# Editing an antibody against pig Nectin-1

The target is the Ig-like V-type domain of pig Nectin-1, a cell adhesion protein.

Target sequence: QVVQVNDSMYGFIGTDVVLHCSFANPLPGVKITQVTWQKATNGSKQNVAIYNPAMGVSVLAPYRERVEFLRPSFTDGTIRLSRLELEDEGVYICEFATFPAGNRESQLNLT

Starting antibody Fv: VH: EVQLVESGGGLVQPGGSLRLSCAASGYTFTDFPMHWVRQAPGKGLEWIGGIDPEKGSTIFSPKFKGRFTISADTSKNTAYLQMNSLRAEDTAVYYCARGVGFVGFNYWGQGTLVTVSS VL: DIQMTQSPSSLSASVGDRVTITCRASSSNSLARYHWYQQKPGKAPKLLIYSATNLASGVPSRFSGSRSGTDFTLTISSLQPEDFATYYCQQEYTYSTFGQGTKVEIK

This is the structural model for those sequences.
Amino acid sequence: QVVQVNDSMYGFIGTDVVLHCSFANPLPGVKITQVTWQKATNGSKQNVAIYNPAMGVSVLAPYRERVEFLRPSFTDGTIRLSRLELEDEGVYICEFATFPAGNRESQLNLT
Amino acid sequence: EVQLVESGGGLVQPGGSLRLSCAASGYTFTDFPMHWVRQAPGKGLEWIGGIDPEKGSTIFSPKFKGRFTISADTSKNTAYLQMNSLRAEDTAVYYCARGVGFVGFNYWGQGTLVTVSS
Amino acid sequence: DIQMTQSPSSLSASVGDRVTITCRASSSNSLARYHWYQQKPGKAPKLLIYSATNLASGVPSRFSGSRSGTDFTLTISSLQPEDFATYYCQQEYTYSTFGQGTKVEIK
């Protein structure tokens, strides 16, 4: 059971980038309950986008107009980040919440 | 409207057994884990464990593993807490709560009282 | 295993006061989620703040949450009569752990 993301990547200001994320080989007794994208800031994480049964797809400010899940499901967390800004540079984390096993994550750099 | 209703509480002697029920309505029962939380009189909240009704997978606080079991019947949209070898310290109000990772336990039942006394 | 330690255990305050309740996790866990609940006597707990900083549906904006490392803070900016209750923090990960509670009473 592994969260798979692209390796580090770079984009150009004003263009779009696709951040791939999938959950591979879930164990039979494990339920995926939520997919979350976060950006690392100063030793903490800031939420970018969420998919879960309670909220469906939710994209948080300041990303609301620029981030979308491409194929929202509990095993595919791939997003598109549009109209790149310089401030978008950094570490992005894709996290799958699971029950009962706990969360799994993987990360990539966007430069 | 999401609704959780506990039942099955009551007076039981030490060493006895009791099964609590949590009837769920207003949502797809199999989409969300269900949790049991208790609160002794005048005390704080204590998580017992949870179940994924879809897959039957359970998890328990290490404190409660062994004497308590959790199950679900998807045909009745009901989760159960089976409590065995009850002791006086198990006297509490027992709640069921629906949990979703990012948003926590966002719906709770009103609780059912279990009193363990001679 | 995570322990959640709340401070203070109780406090007395007047309507209009700013109230701050702190919860400390015994260790850092970047994968865990942290929530706050309100409970009035004889009632089930009610979710106030989810994932440390997000206001739950229907909760007044005078409630807010913040995080600094392993310290989590619930703030009520201007206490109202209906806010006298007990407040619990929760760490949710593989296991779920509640703080011991903070009772907010009328001065």
């Amino acid at each position: 059971q592994v969260v798979q993301v692209n390796d580090s990547m770079y984009g150009f200001i004003g263009t779009d980038v696709v951040l791939h994320c999938s959950f591979a080989n879930p164990l039979p007794g494990v339920k995926i309950t939520q997919v979350t994208w976060q950006k690392a800031t100063n030793g903490s994480k800031q939420n970018v986008a969420i998919y879960n049964p309670a909220m469906g797809v939710s994209v948080l400010a300041p990303y609301r107009e620029r981030v979308e899940f491409l194929r929202p499901s509990f095993t595919d967390g791939t997003i598109r980040l549009s109209r790149l800004e310089l401030e978008d540079e950094g570490v992005y984390i894709c996290e799958f919440a699971t029950f009962p096993a706990g969360n799994r994550e993987s990360q990539l750099n966007l430069t | 409207e999401v609704q959780l209703v506990e039942s099955g509480g009551g007076l039981v002697q030490p060493g006895g057994s009791l099964r609590l029920s949590c009837a769920a309505s207003g949502y797809t029962f199999t989409d969300f884990p269900m949790h049991w939380v208790r609160q002794a009189p005048g005390k704080g909240l204590e998580w017992i464990g949870g179940i994924d009704p879809e897959k039957g997978s359970t998890i328990f606080s290490p404190k409660f593993k062994g004497r308590f079991t959790i199950s679900a019947d998807t045909s009745k949209n009901t989760a159960y807490l089976q409590m065995n070898s009850l002791r006086a310290e198990d006297t509490a109000v027992y709640y069921c709560a629906r949990g979703v990772g990012f948003v926590g336990f966002n719906y709770w039942g009103q609780g059912t009282l279990v009193t363990v006394s001679s | 295993d995570i322990q959640m330690t709340q401070s203070p255990s109780s406090l007395s305050a007047s309507v209009g006061d700013r109230v701050t309740i702190t919860c400390r996790a015994s260790s850092s866990n970047s994968l865990a989620r942290y929530h706050w609940y309100q409970q009035k006597p004889g009632k089930a707990p009610k979710l106030l703040i989810y994932s440390a900083t997000n206001l739950a549906s229907g909760v007044p904006s005078r409630f807010s949450g913040s995080r600094s490392g392993t310290d989590f803070t619930l703030t009520i900016s201007s206490l109202q009569p209906e806010d006298f209750a007990t407040y619990y923090c929760q760490q949710e990960y593989t296991y779920s752990t509640f703080g011991q509670g903070t009772k907010v009473e009328i001065k």

The starting antibody sits across strands bearing Lys31, Gln34, Lys45, Glu95 and Phe99, and reaches the loops around Pro53 and Pro100. Antibody residues carry H: for heavy chain or L: for light, while target residues have no prefix. Numbering runs sequentially along each chain.

Every structure and binding outcome here is a computer prediction, with nothing measured. Each design is compared with the reference, the best design so far.

## 1. H:Asp52Gly and L:Arg33Ser

With H:Asp52Gly and L:Arg33Ser, predicted affinity decreases sharply. In the reference, H:Asp52 forms a salt bridge with Lys31 and leans on Phe99, while L:Arg33 pairs with Glu95. The model cannot place the variant reliably, plausibly because neither replacement can supply the lost charge.

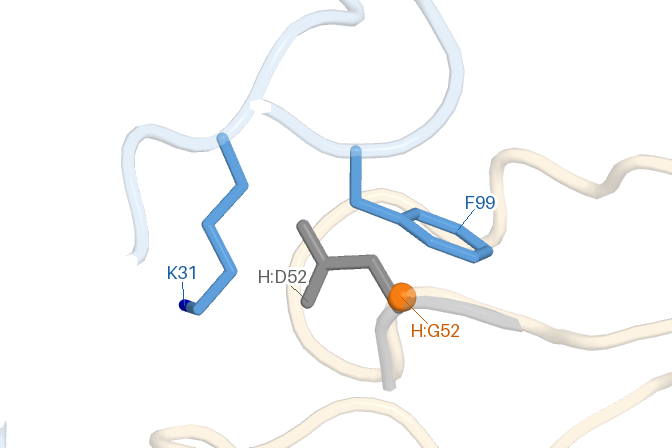
H:Asp52Gly laid onto the reference pose near Lys31 and Phe99, with the old side chain gray, the new residue orange and the target blue. These views use one predicted model apiece and draw its polar contacts as dashes; only those that persist from model to model count as bonds in the text.

## 2. H:Phe102Trp and L:Arg33Tyr

H:Phe102Trp with L:Arg33Tyr ranks about level with the reference. The tryptophan stays against Gln34, Ile50 and Met55, but loses the Asn47 contact and the backbone hydrogen bond to Gln34. The tyrosine trades the Glu95 salt bridge for hydrogen bonds to Glu95 and Gln34, so a neutral donor may serve here.

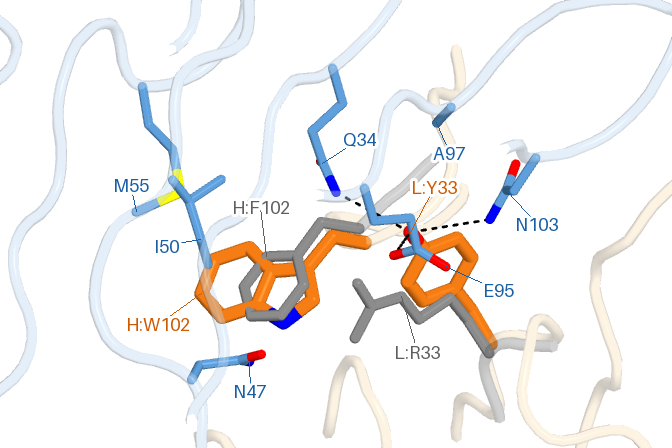
H:Phe102Trp and L:Arg33Tyr among Gln34, Ile50, Met55 and Glu95.

## 3. H:Glu54Thr and L:Tyr93His

The pairing of H:Glu54Thr and L:Tyr93His comes out far behind in the prediction. H:Glu54 is another salt-bridge partner of Lys31, whereas L:Tyr93 only grazes Gly102 and Asn103. No dependable complex emerges, and the missing acid is the likelier cause.

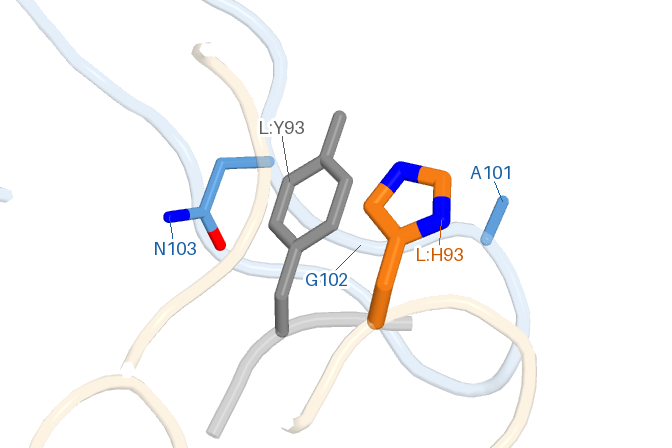
L:Tyr93His beside Ala101, Gly102 and Asn103.

## 4. H:Gly50Pro and L:Ser30Ala

Combining H:Gly50Pro with L:Ser30Ala ranks much lower. H:Gly50 lies just within reach of Phe99, and L:Ser30 has a backbone hydrogen bond to Lys45, which alanine could in principle keep. The new binding geometry is uncertain, but proline may distort the base of CDR-H2.

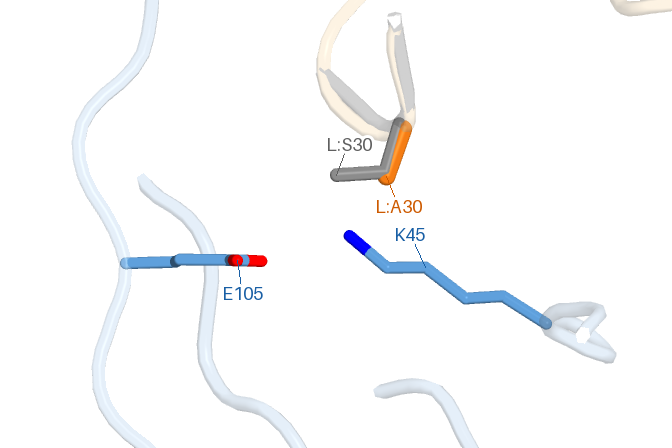
L:Ser30Ala laid onto the reference pose near Lys45 and Glu105.

## 5. H:Ser57Asn, H:Thr58Asp, H:Val100Ser and H:Val103Phe

Predicted affinity decreases steeply with H:Ser57Asn, H:Thr58Asp, H:Val100Ser and H:Val103Phe. In the reference, H:Ser57 hydrogen-bonds to the Gly29 backbone and rests on Pro100, which H:Thr58 skims. H:Val100 meets Asn52 and H:Val103 meets Met55. With both loops altered and no trustworthy pose, the cause stays open.

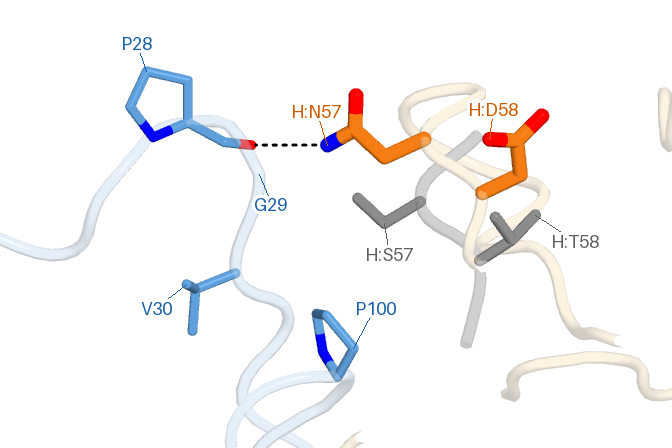
H:Ser57Asn and H:Thr58Asp near Gly29, Val30 and Pro100.

## 6. H:Asp31Glu, H:Gly101Lys, H:Val103Gly and L:Arg33Glu

The set H:Asp31Glu, H:Gly101Lys, H:Val103Gly and L:Arg33Glu ranks far lower. The model finds no convincing arrangement. An acid replacing L:Arg33 could repel Glu95, glycine gives up the side chain that met Met55, and lysine may crowd Thr33 and Gln34. H:Asp31 has only marginal contact with Lys31 and Pro53.

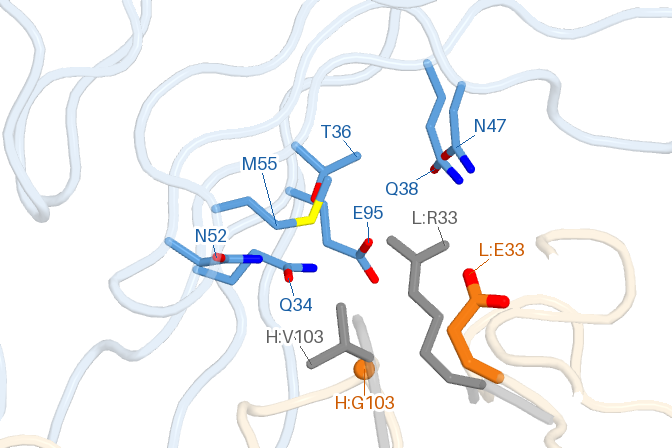
L:Arg33Glu and H:Val103Gly laid onto the reference pose near Gln34, Met55 and Glu95.

## 7. H:Val103Leu

On its own, H:Val103Leu comes out ahead in the prediction. Valine sat against Met55, while the longer leucine lies against Gln34. Elsewhere, H:Asp31 settles onto Pro53, H:Phe102 reaches Gly102 and L:Thr94 meets Ala101, suggesting that the larger hydrophobic side chain helps reseat the interface. This becomes the reference.

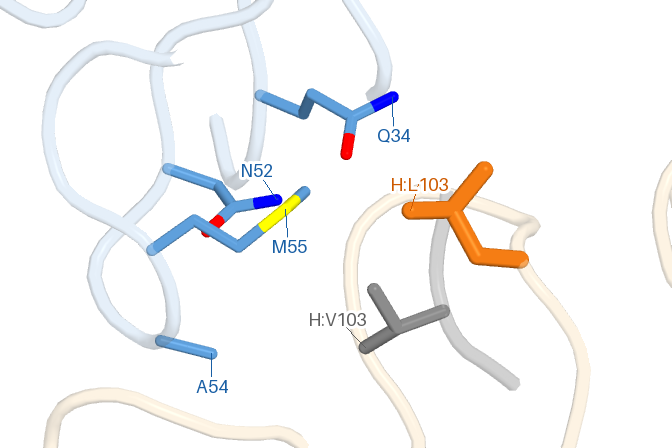
H:Val103Leu among Gln34, Asn52, Ala54 and Met55.

## 8. H:Phe32Asn and L:Arg33Lys

H:Phe32Asn plus L:Arg33Lys ranks lower. Lysine preserves the Glu95 salt bridge, but asparagine hardly reaches Ala54, where phenylalanine covered both Pro53 and Ala54. H:Val100 also leaves Asn52 and Pro53, and L:Thr94 leaves Ala101. Losing the ring over a nonpolar patch is the more probable cost.

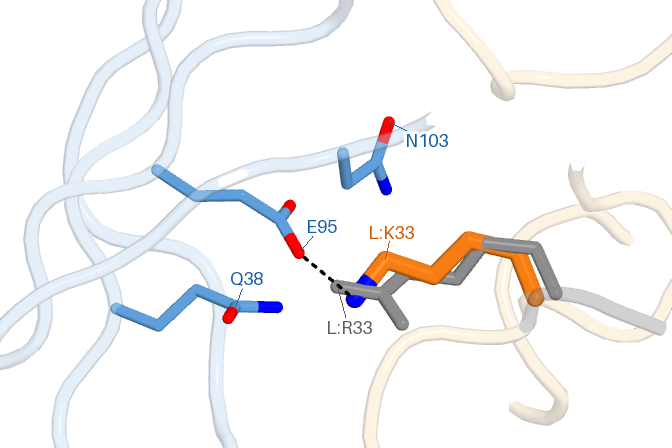
L:Arg33Lys with Gln38, Glu95 and Asn103.

## 9. H:Thr58Ser and H:Gly101Pro

With H:Thr58Ser and H:Gly101Pro, the design falls far behind in the prediction. H:Thr58 is peripheral, but the backbone of H:Gly101 hydrogen-bonds to Gln34 in the reference. Proline lacks an amide hydrogen and restricts the backbone, which may explain why no reliable pose appears.

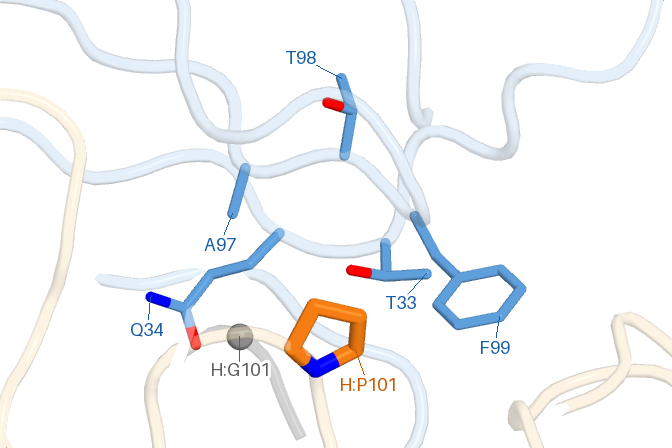
H:Gly101Pro near Thr33, Gln34 and Phe99.

## 10. H:Phe32Tyr

Predicted affinity decreases with H:Phe32Tyr. Tyrosine keeps touching Ala54 and hydrogen-bonds to its backbone, but loses Pro53. Contacts also vanish between H:Val100 and Asn52, H:Phe102 and Gly102, and L:Thr94 and Ala101. The new bond apparently fails to repay the disturbed packing.

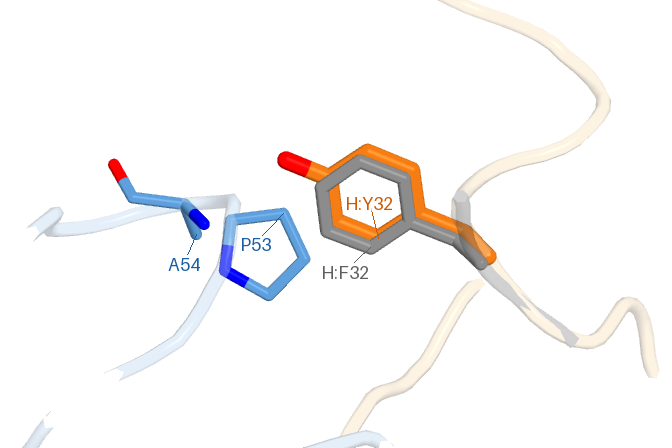
H:Phe32Tyr beside Pro53 and Ala54.

## 11. H:Lys55Asp, L:Leu31Lys, L:Tyr93Asp and L:Thr94Val

Together, H:Lys55Asp, L:Leu31Lys, L:Tyr93Asp and L:Thr94Val rank much lower. In the reference, H:Lys55 lies along Gly29, Val30 and Lys31, and L:Leu31 rests on Asn103 and Glu105. L:Tyr93 brushes Asn103, and L:Thr94 touches Ala101. The variant's placement is too uncertain to single out an edit.

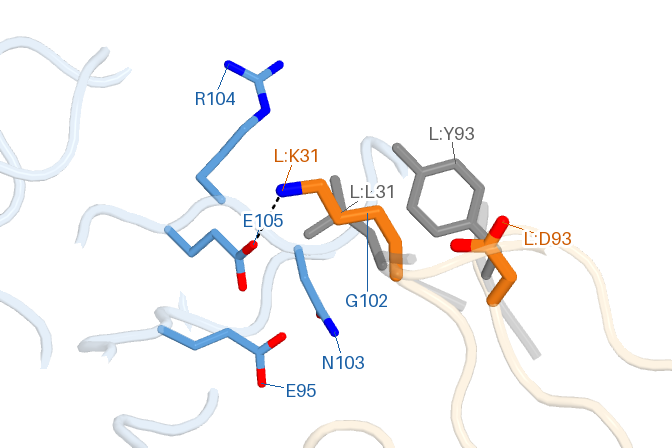
L:Leu31Lys and L:Tyr93Asp near Asn103, Arg104 and Glu105.

## 12. H:Val100Ile

The conservative H:Val100Ile comes out behind in the prediction. Isoleucine retains Asn52 but swaps Pro53 for Ala54, and H:Phe102 loses Gly102. The extra carbon may nudge CDR-H3 out of its preferred seat.

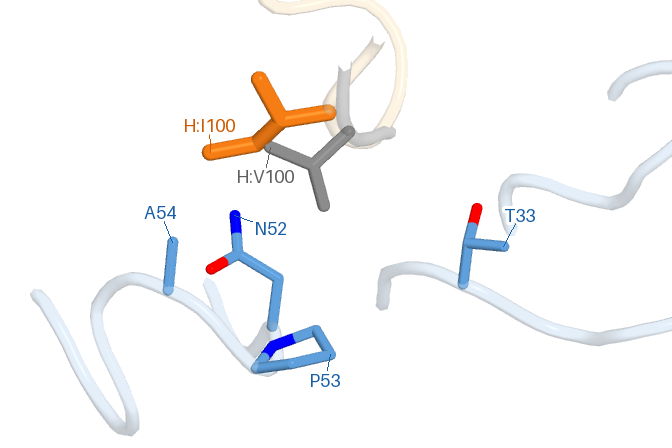
H:Val100Ile among Asn52, Pro53 and Ala54.

## 13. H:Phe102Tyr and L:Tyr93Asp

H:Phe102Tyr with L:Tyr93Asp ranks higher. The heavy-chain tyrosine keeps Gly102 and Asn103, adds Ala97 and Thr98, and hydrogen-bonds to the backbones of Thr98 and Gly102. L:Asp93 has no lasting target contact, so the new tyrosine probably drives the gain, though it is not tested alone.

The improvement comes despite H:Asp52 losing its Lys31 salt bridge and H:Ser57 leaving Pro100. Both edits enter the reference.

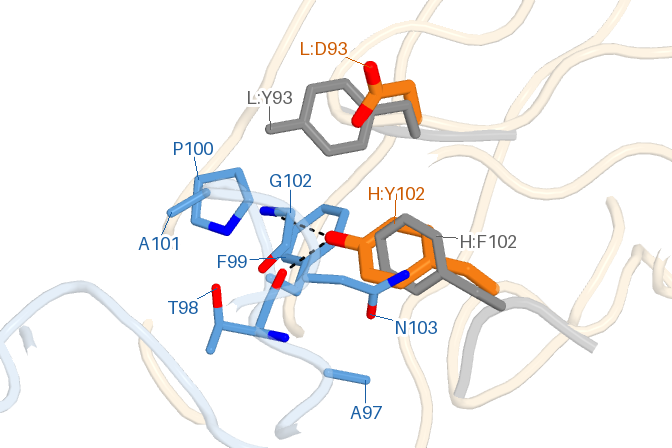
H:Phe102Tyr and L:Tyr93Asp along Ala97, Thr98, Gly102 and Asn103.

## 14. H:Asp31His, H:Asn106Asp, L:Leu31Lys and L:Thr94Val

Predicted affinity increases with H:Asp31His, H:Asn106Asp, L:Leu31Lys and L:Thr94Val. H:His31 stays on Pro53, H:Asp106 edges toward Ala54, and L:Val94 only skims Pro100, Ala101 and Gly102. L:Lys31 keeps the backbone bond to Asn103, but sheds leucine's packing and approaches the like-charged Arg104.

These local changes explain little. Farther off, H:Asp52 regains its salt bridge, H:Ser57 returns to Pro100 and H:Val100 meets Ala54, although H:Pro33 leaves Thr33. All four edits carry forward. The reference now holds every light-chain edit from design 11, casting suspicion there on H:Lys55Asp.

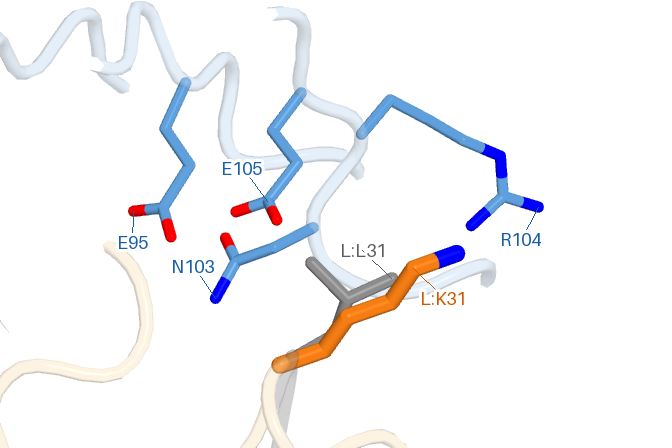
L:Leu31Lys near Asn103, Arg104 and Glu105.

## 15. H:Lys55Ser

H:Lys55Ser ranks lower. Lysine stretches along Gly29, Val30 and Lys31, whereas serine holds no consistent contact, and H:Val100 slips off Ala54. Lysine's long hydrocarbon stem seems to provide useful packing.

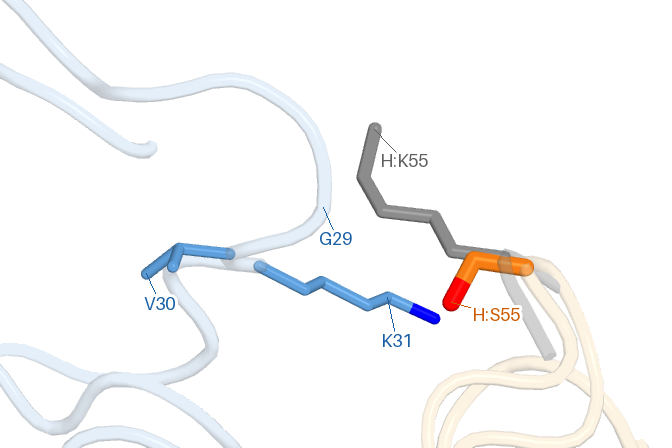
H:Lys55Ser beside Gly29, Val30 and Lys31.

## 16. H:Lys55Tyr and L:Thr53Ser

The prediction puts H:Lys55Tyr with L:Thr53Ser behind the reference. Tyrosine reaches Gly29 and Lys31 but misses Val30, and neither L:Thr53 nor its replacement engages the target. A rigid ring probably follows this stretch less well than flexible lysine.

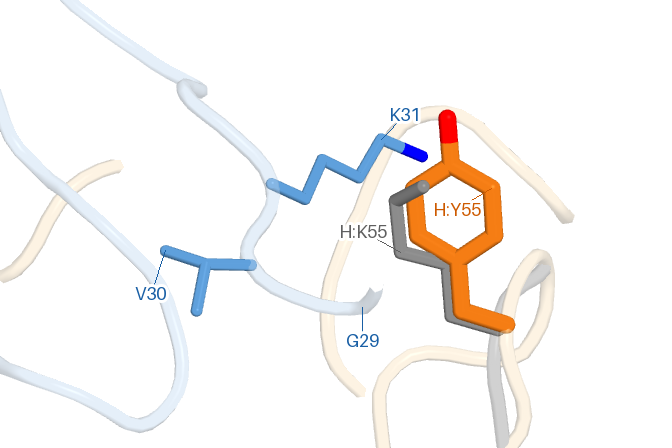
H:Lys55Tyr beside Gly29, Val30 and Lys31.

## 17. L:Ser30Thr and L:Arg33His

With L:Ser30Thr and L:Arg33His, predicted affinity is essentially unchanged. Threonine keeps the backbone bond to Lys45. Histidine gives up arginine's salt bridge and its hydrogen bond to Asn47, but touches and hydrogen-bonds to Glu95, echoing design 2. The reference stays.

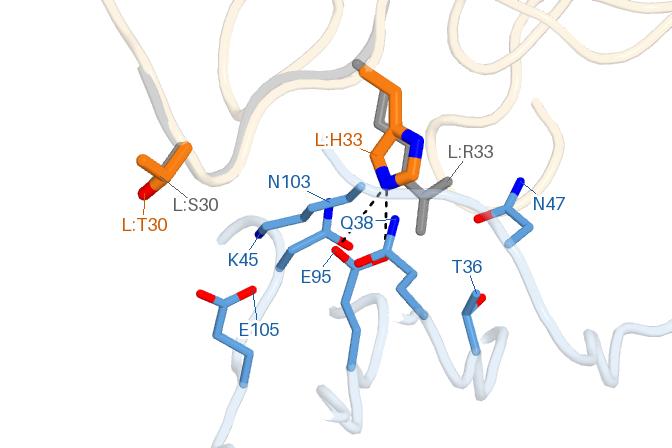
L:Ser30Thr and L:Arg33His near Lys45, Asn47 and Glu95.

## What the predictions favor

Design 14 is the best overall and ranks far above the start, with a moderately confident predicted interface. It carries H:Asp31His, H:Phe102Tyr, H:Val103Leu, H:Asn106Asp, L:Leu31Lys, L:Tyr93Asp and L:Thr94Val.

Final sequence: VH: EVQLVESGGGLVQPGGSLRLSCAASGYTFTHFPMHWVRQAPGKGLEWIGGIDPEKGSTIFSPKFKGRFTISADTSKNTAYLQMNSLRAEDTAVYYCARGVGYLGFDYWGQGTLVTVSS VL: DIQMTQSPSSLSASVGDRVTITCRASSSNSKARYHWYQQKPGKAPKLLIYSATNLASGVPSRFSGSRSGTDFTLTISSLQPEDFATYYCQQEDVYSTFGQGTKVEIK

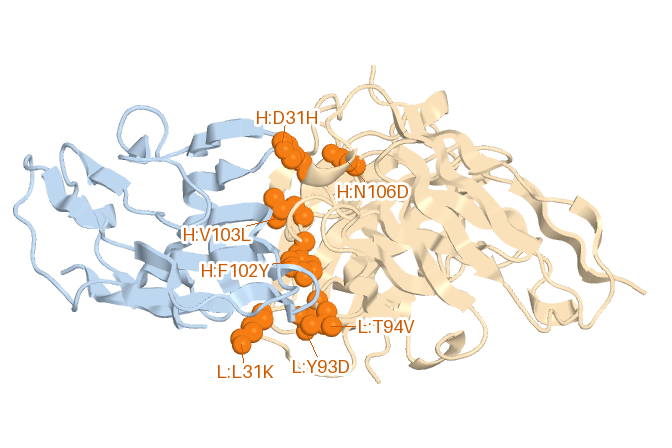
The final complex, with the target pale blue, the antibody pale orange and side chains that differ from the start as orange spheres.

Around Lys31, the predictions favor the acids H:Asp52 and H:Glu54, with long, flexible H:Lys55 alongside. H:Pro33, H:Ser57 and H:Ile59 cover Phe99 and Pro100. The Pro53 and Ala54 patch prefers nonpolar H:Phe32 and compact H:Val100.

In CDR-H3, the favored arrangement is H:Gly101 bonding to Gln34, H:Tyr102 bonding to the Thr98 and Gly102 backbones, and H:Leu103 against Gln34 and Ile50. On the light chain, L:Ser30 and L:Lys31 bond through the backbone, while Glu95 appears to accept either arginine or a neutral hydrogen-bond donor at L:33.

Avoid shortening H:Lys55, adding a hydroxyl to H:Phe32 or enlarging H:Val100, each of which lowers predicted affinity alone. Combined edits also warn, less conclusively, against removing the acids near Lys31, facing Glu95 with an acid, or putting proline at H:50 or H:101.